Reading a nanobody interface on heptaprenyl pyrophosphate synthase subunit A

The target, heptaprenyl pyrophosphate synthase subunit A from Macrococcus (possibly one domain of it): MSFYERFLNDIDQLKKRYPFFEMIQVNQDILAQTKLLDLDDQTKCAILAIDTSMRMQDMVDDSNKDRYVLSTDLLSALFYRYLASPFQQTQYQVLTECVARQNELKQLYSQSNDPVVKEKIDNIFVTPFMA

The starting binder, a nanobody of 116 residues: QVQLVESGGGLVQPGGRLRLSCAASGFDISKYLTQWYRQSPGTERELVAAIFSTGGYTDYGDSVKGRFTISRDNAKTTVYLEMNSLKPEDTATYYCSALKGAFAYWGRGTQVTVSS

This is the structural model for those sequences.
């Protein structure tokens, strides 16, 4: 079973347990890049969970606010679950630093509209693991 | 200063009850998904209960459903776990966590021991 099949099975379990849960499609460029990383499957699943959660948080509006807040919180909880069993301190530290850096870059992007900054935002969770 | 502090653990006989508290300081816990986990030595952490930030939603692990109740007192910025009909298999360190988006806080845990 590939890490992506594992991830989708875990998402299906969230949908069954929480009727309000919804998720946008995994970004296909991030999926392709994540496949190539020399990481264990749990860390790859963690990348998909947090990348998708952060993209959904950017899409929150008045029409989806309750559903997206609840769903992104569940994706973030899944992200921590992937990194906690067993606890992977290095990957945890790298990925949580990526969250902080992405928020900083989003602030810079809102001021500049710089496409280089946009590219950094879009790839933030895979970039630290590329050789 | 931001922290979560668990309390209310202790030694209790089978069939007894306890109420655990998860007190938040430095942030508004009502805006967070708050979860109780438990862990016995040599096991993985197990989700016990969750209370969501909105929608009135709660959830429970299958092994505690019907016996445990999670609730929140926003005025005291505290989440509770009411544990009834306690069994020896409920013996564990209980941790609370609060998360919002990608940010999470964890408490240090409180010990619950169920023994005759």
């Amino acid at each position: 079973m590939s890490f992506y099949e594992r991830f989708l099975n875990d998402i299906d379990q969230l949908k069954k347990r929480y009727p309000f849960f919804e998720m946008i499609q995994v970004n296909q460029d991030i999926l392709a890049q994540t496949k190539l990383l020399d990481l264990d499957d749990q860390t790859k699943c963690a990348i998909l969970a947090i990348d998708t959660s952060m993209r959904m948080q950017d899409m929150v509006d008045d029409s989806n606010k309750d559903r997206y807040v609840l769903s992104t919180d569940l994706l973030s909880a899944l992200f921590y679950r992937y990194l906690a069993s067993p606890f992977q301190q290095t990957q945890y530290q790298v990925l949580t630093e990526c969250v902080a850096r992405q928020n900083e870059l989003k602030q810079l992007y809102s001021q500049s509209n710089d496409p280089v900054v946009k590219e950094k935002i879009d790839n933030i969770f895979v970039t630290p693991f590329m050789a | 200063q931001v922290q979560l502090v668990e309390s209310g653990g202790g030694l209790v006989q089978p069939g007894g009850r306890l109420r655990l508290s998860c007190a938040a300081s430095g942030f508004d816990i009502s805006k967070y998904l708050t979860q109780w986990y438990r862990q016995s030595p040599g096991t993985e952490r197990e989700l016990v209960a969750a209370i969501f930030s909105t929608g009135g939603y709660t959830d429970y692990g299958d092994s505690v459903k019907g016996r445990f109740t999670i609730s929140r007192d926003n005025a005291k910025t505290t989440v509770y776990l009411e544990m009834n009909s306690l069994k020896p298999e409920d013996t564990a360190t209980y941790y609370c966590s609060a998360l919002k988006g990608a940010f999470a806080y964890w408490g240090r845990g409180t010990q619950v021991t169920v023994s005759s």

The site is mostly helical. The binder's CDR2 lies against target R17, Y18, F20, L70 and L74, its CDR1 meets D73, and its CDR3 reaches along S76, A77 and Y80 to V99. Numbering runs sequentially along each chain and follows no antibody scheme.

Every complex here is a model, and every binding outcome is a prediction drawn from such models, not a measurement. Each candidate is built on the baseline, the best design so far, and compared with it.

Q: In CDR3, binder G101 hydrogen-bonds through its backbone to target D73 and S76. What does G101->Y do?

A: The replacement is predicted to be tolerated, with no clear gain, so the baseline stays. The tyrosine rests against target M54, Q57 and V99 and hydrogen-bonds to Q57. However, the backbone bond from 101 to D73 goes, and binder A102 loses target Y80 and V99. Gains and losses may simply cancel.

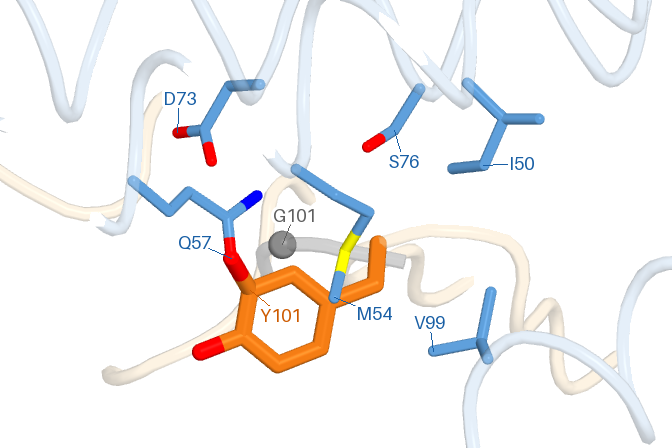
G101->Y with target I50, M54, Q57, D73, S76 and V99; in the close-ups the old side chain is gray, the new one orange and target residues blue. In every panel, a dashed line is a polar contact in that particular model; only those that persist from model to model count as bonds in the text.

Q: Binder D59, in CDR2, forms a salt bridge with target R17 and a hydrogen bond with Y18. How does D59->S fare?

A: The modelled interface deteriorates sharply, and no reliable binding arrangement emerges. Serine is short and uncharged, so it cannot supply the salt bridge, which may be part of the trouble.

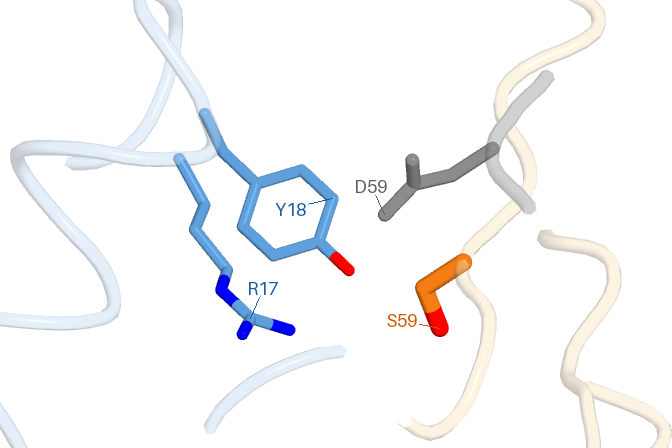
D59->S beside target R17 and Y18.

Q: Binder S53, also in CDR2, only grazes target V69, L70 and D73. What follows from S53->L?

A: It is predicted to be severely damaging, and the binder cannot be placed with confidence. Light contact need not mean spare room, and leucine may crowd the loop against the target helix.

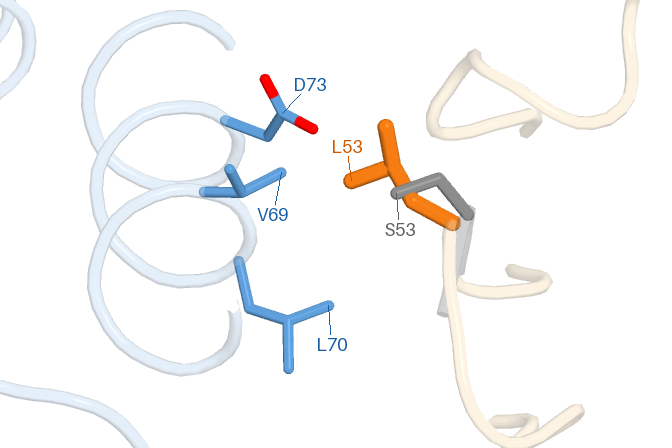
S53->L laid onto the baseline pose, with target V69, L70 and D73.

Q: What happens with D59->Y, at the binder aspartate that pairs with target R17 and Y18?

A: The modelled interaction gets much weaker, again without a dependable pose. Tyrosine can hydrogen-bond, but it is bulky and neutral, probably a poor substitute for a compact carboxylate.

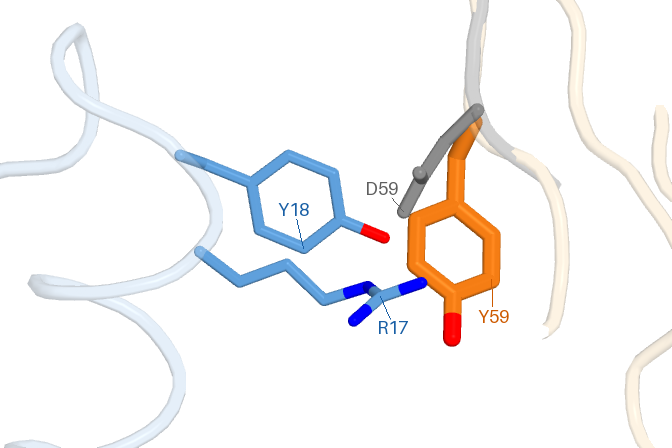
D59->Y laid onto the baseline pose, with target R17 and Y18.

Q: Binder Y57, in CDR2, lies against target F20 and L70. What comes of Y57->N?

A: The modelled interface deteriorates. Asparagine hardly reaches either residue, and binder T54 also loses target L70. A small polar side chain probably leaves this hydrophobic patch poorly covered.

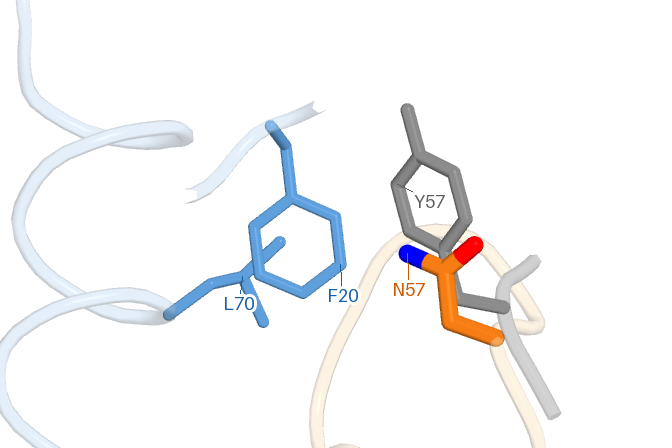
Y57->N with target F20 and L70.

Q: Binder S53 sits at the edge of target V69, L70 and D73. What about S53->F?

A: The modelled interaction gets weaker, though less drastically than with leucine. The ring settles against target V69, while binder T54 loses L70. Both larger side chains do worse than serine, suggesting a preference for something small or polar.

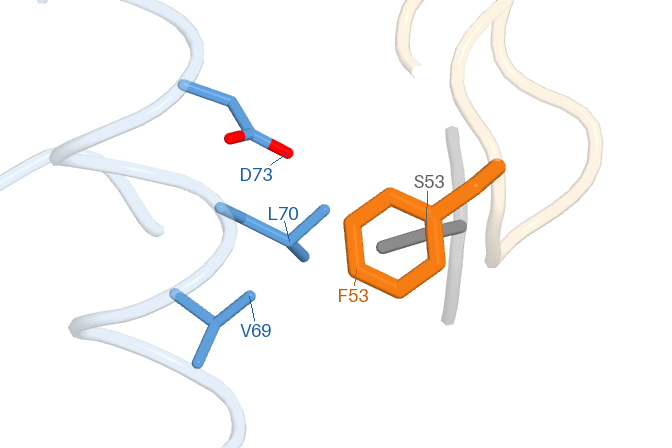
S53->F with target V69, L70 and D73.

Q: What does G101->D do to the binder's CDR3, where glycine makes backbone bonds to target D73 and S76?

A: The modelled interface improves, and this candidate becomes the baseline. Residue 101 trades those bonds for a backbone bond to target N103. Binder A102 exchanges target V99 for M54, and binder F103 gains T96 and A100. The aspartate forms no salt bridge with the target, so the benefit may come from reseating the loop.

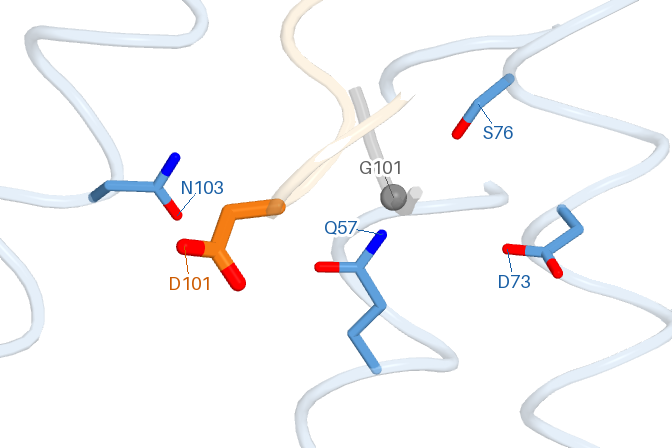
G101->D with target Q57, D73, S76 and N103.

Q: Binder F52, in CDR2, nestles among target Y18, L70 and L74. How does F52->V fare?

A: The replacement is predicted to be highly damaging. Valine keeps only L70, and binder Y57 swaps target L70 for Y18. Valine is hydrophobic but probably too short to span this cluster.

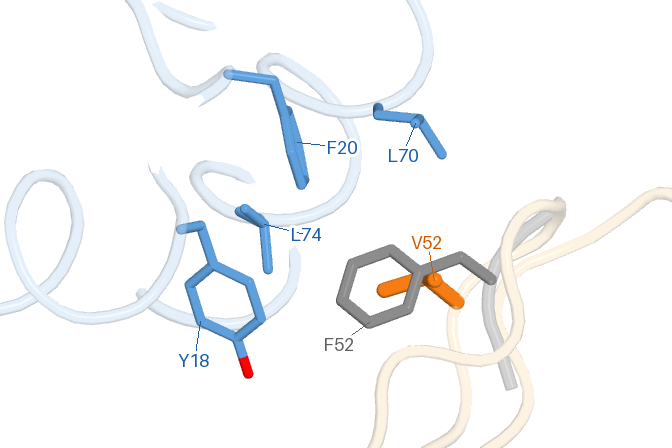
F52->V with target Y18, F20, L70 and L74.

Q: And D59->Q, which puts an amide where the binder's carboxylate meets target R17 and Y18?

A: The modelled interface deteriorates badly, leaving no trustworthy pose. Glutamine is both longer and neutral, so this candidate cannot separate the effect of charge from that of shape.

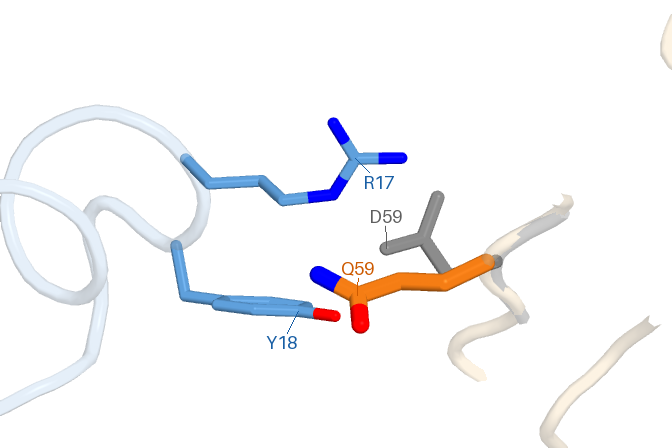
D59->Q laid onto the baseline pose, with target R17 and Y18.

Q: In CDR1, binder L33 contacts target D73 and binder Q35 brushes A77. Binder D59 holds target R17 and Y18, and L99 in CDR3 lies on S76 and A77. What results from L33->Y + Q35->G + D59->G + L99->G?

A: The modelled interaction gets far weaker, and the binder's position becomes uncertain. The glycines strip away side chains and may loosen the loops. Losing D59 is a plausible contributor, but no single replacement can be blamed.

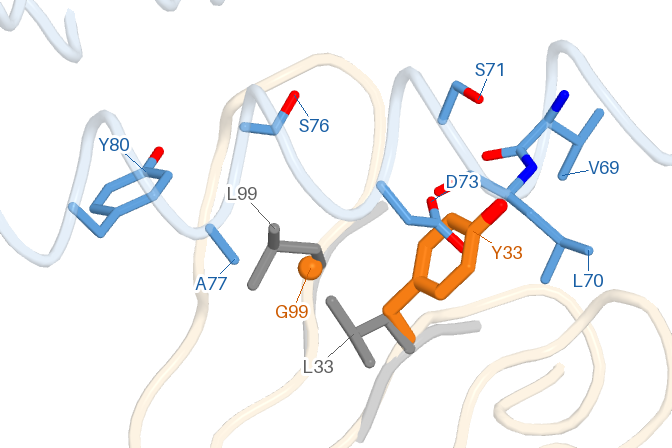
L33->Y and L99->G laid onto the baseline pose, with target V69, L70, D73, S76, A77 and Y80.

Q: Binder K31, in CDR1, has no lasting target contact. Binder L33, T54 and A104 meet target D73, L70 and Y80 respectively. What results from K31->R + L33->F + T54->I + A104->L?

A: The combination is predicted to be advantageous, and all four are carried into the baseline. I54 extends across target D66, V69 and L70. F33 stays on D73, L104 keeps the contact and backbone bond with Y80, and R31 still has no steady partner. Fuller hydrophobic packing is a reasonable explanation, though the credit cannot be divided.

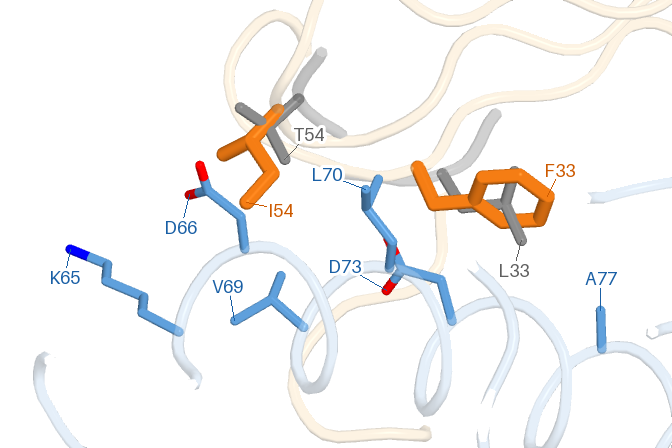
T54->I and L33->F with target K65, D66, V69, L70, D73 and A77.

Q: Binder F33 now leans on target D73. What does F33->V do?

A: The modelled interface deteriorates markedly. Valine still touches D73, but binder F52 loses target F20 and binder A102 loses M54. The larger side chain may help support the neighbouring loops.

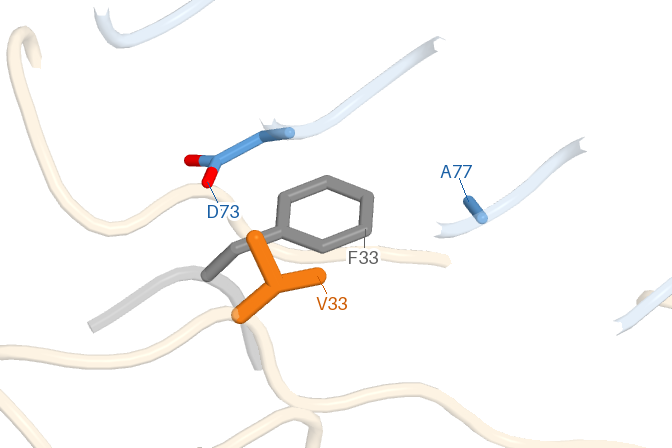
F33->V with target D73 and A77.

Q: In this baseline, binder F52 contacts target Y18, F20, L70 and L74. What follows from F52->I?

A: The modelled interaction gets weaker. Isoleucine retains only F20 and L70. Binder F33 picks up target L74, and binder Y57 leaves L70 for Y18 and the backbone of R17, without making up the loss. A branched chain seems to fill this space less well than a flat ring.

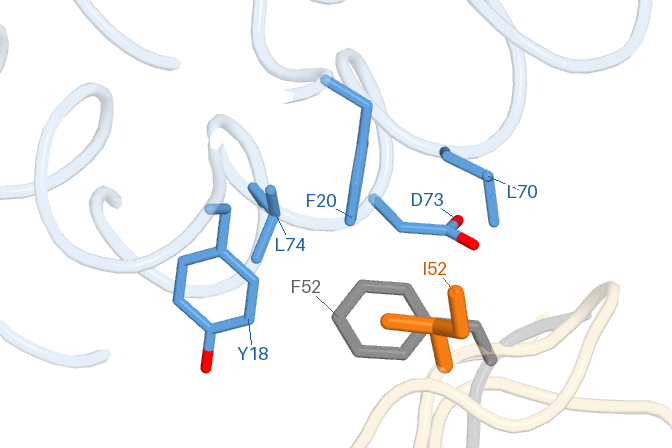
F52->I with target Y18, F20, L70, D73 and L74.

Q: D59->E lengthens the binder's acid opposite target R17 and Y18 by one carbon. What is the result?

A: It is predicted to be strongly damaging. Yet glutamate keeps both the salt bridge to R17 and the hydrogen bond to Y18, so those contacts do not explain the drop. Taken together, the variants at 59 suggest that charge alone is insufficient and aspartate's exact reach matters.

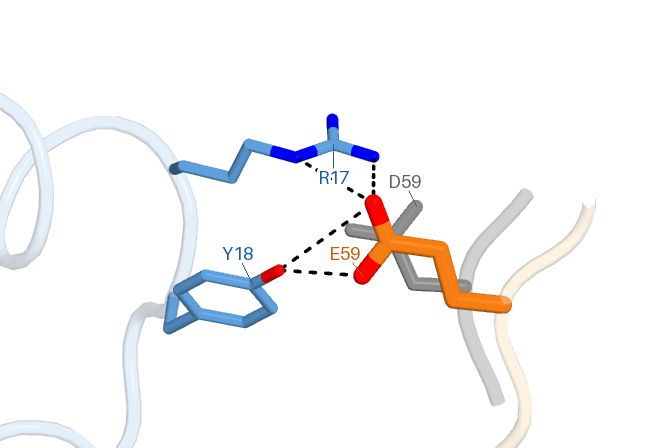
D59->E with target R17 and Y18.

Q: F52->Y adds a hydroxyl to the binder ring among target Y18, F20, L70 and L74. How does it fare?

A: The modelled interface deteriorates steeply. Tyrosine gains a hydrogen bond to Y18 and keeps L70 and L74, but loses F20. The hydroxyl may be awkward to accommodate in a snug, largely nonpolar space.

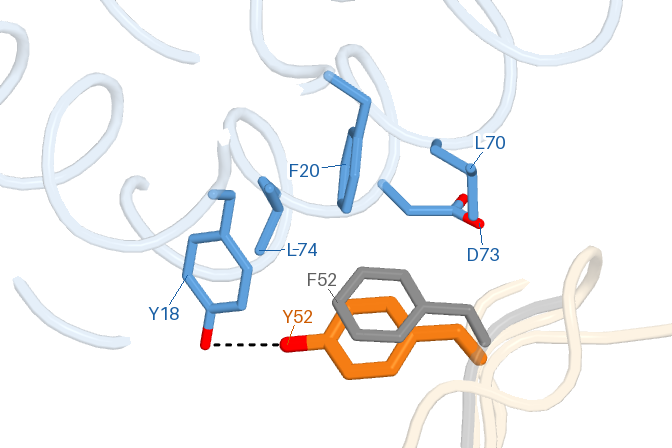
F52->Y with target Y18, F20, L70, D73 and L74.

Q: What about F33->G, which removes the binder side chain resting on target D73?

A: The modelled interaction gets much weaker. Glycine makes no lasting contact, the binder shifts on the target, and binder A102 loses target M54. Like valine, glycine points to a need for bulk here.

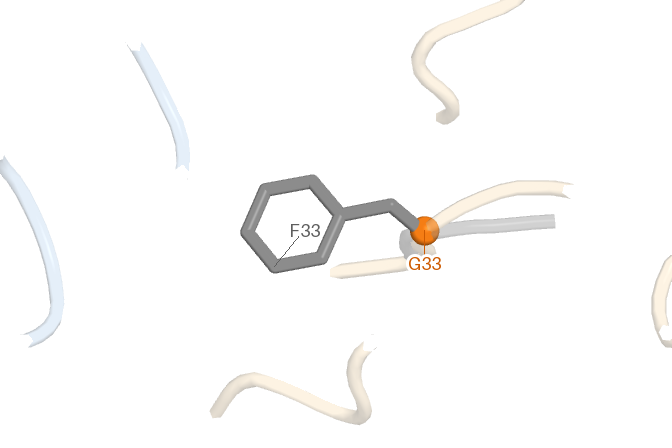
F33->G, with the baseline binder laid onto the new pose and no target residue near enough to draw.

Q: Binder F103, in CDR3, covers target T96, V99 and A100. What does F103->L do?

A: The modelled interface improves, giving a new baseline. Leucine keeps the same partners, while over in CDR2, binder F52 gains contact with target D73 and the S53 backbone hydrogen-bonds to it. A smaller side chain may let the whole binder settle better, although the local contacts do not show why.

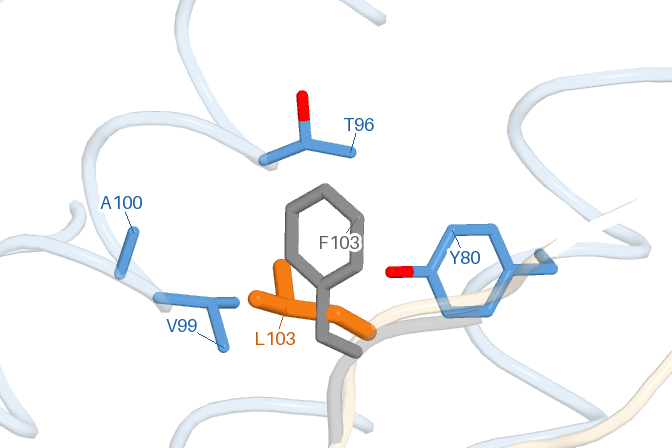
F103->L with target Y80, T96, V99 and A100.

Q: Binder F52 contacts target Y18, F20, L70, D73 and L74. Binder I54 covers target D66, V69 and L70, Y57 meets F20 and L70, and L104 meets Y80. What results from F52->V + I54->V + Y57->F + L104->F?

A: The set is predicted to be very damaging, so the baseline stands. V52 keeps only target L70, V54 scarcely reaches the helix, and F57 moves toward Y18 and P19. F104 gains target S76 and A77 but loses the backbone bond to Y80. F52->V is a likely contributor, having done badly alone, but the others cannot be judged separately.

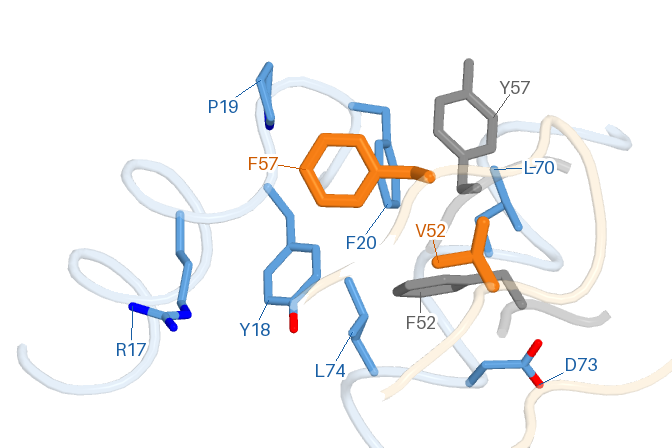
F52->V and Y57->F with target R17, Y18, P19, F20, L70, D73 and L74.

The best design overall carries K31->R + L33->F + T54->I + G101->D + F103->L + A104->L. Its modelled interface is confidently placed and much improved over the start.

Its sequence: QVQLVESGGGLVQPGGRLRLSCAASGFDISRYFTQWYRQSPGTERELVAAIFSIGGYTDYGDSVKGRFTISRDNAKTTVYLEMNSLKPEDTATYYCSALKDALLYWGRGTQVTVSS

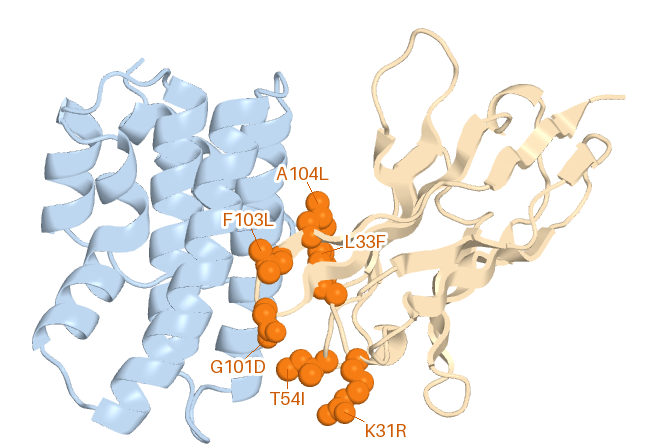
The whole final complex, with the target pale blue, the binder pale orange and side chains that differ from the start as orange spheres.

So what does this target want from a binder? In CDR2, the predictions favor aspartate at 59 against target R17 and Y18, and phenylalanine at 52 among Y18, F20, L70 and L74. They favor tyrosine over asparagine at 57, and a small serine at 53, which hydrogen-bonds to target D73 in the final model. In CDR1, they favor a large hydrophobic side chain at 33, over target D73 and A77.

In CDR3, the predictions favor aspartate at 101, with its backbone bonded to target N103, and leucine at 103 against T96, V99 and A100. Binder L99 and L104 cover target Y80, which also bonds to the backbone at 102 and 104. I54 and L104 belong to the favored design, but their individual worth is untested.

The predictions argue against shrinking 33, 52 or 57, enlarging 53, and even conservative replacements such as D59->E and F52->Y. In these models, a new hydrogen bond or a preserved salt bridge is no guarantee of a better interface, and the fit of the side chain appears to matter as much.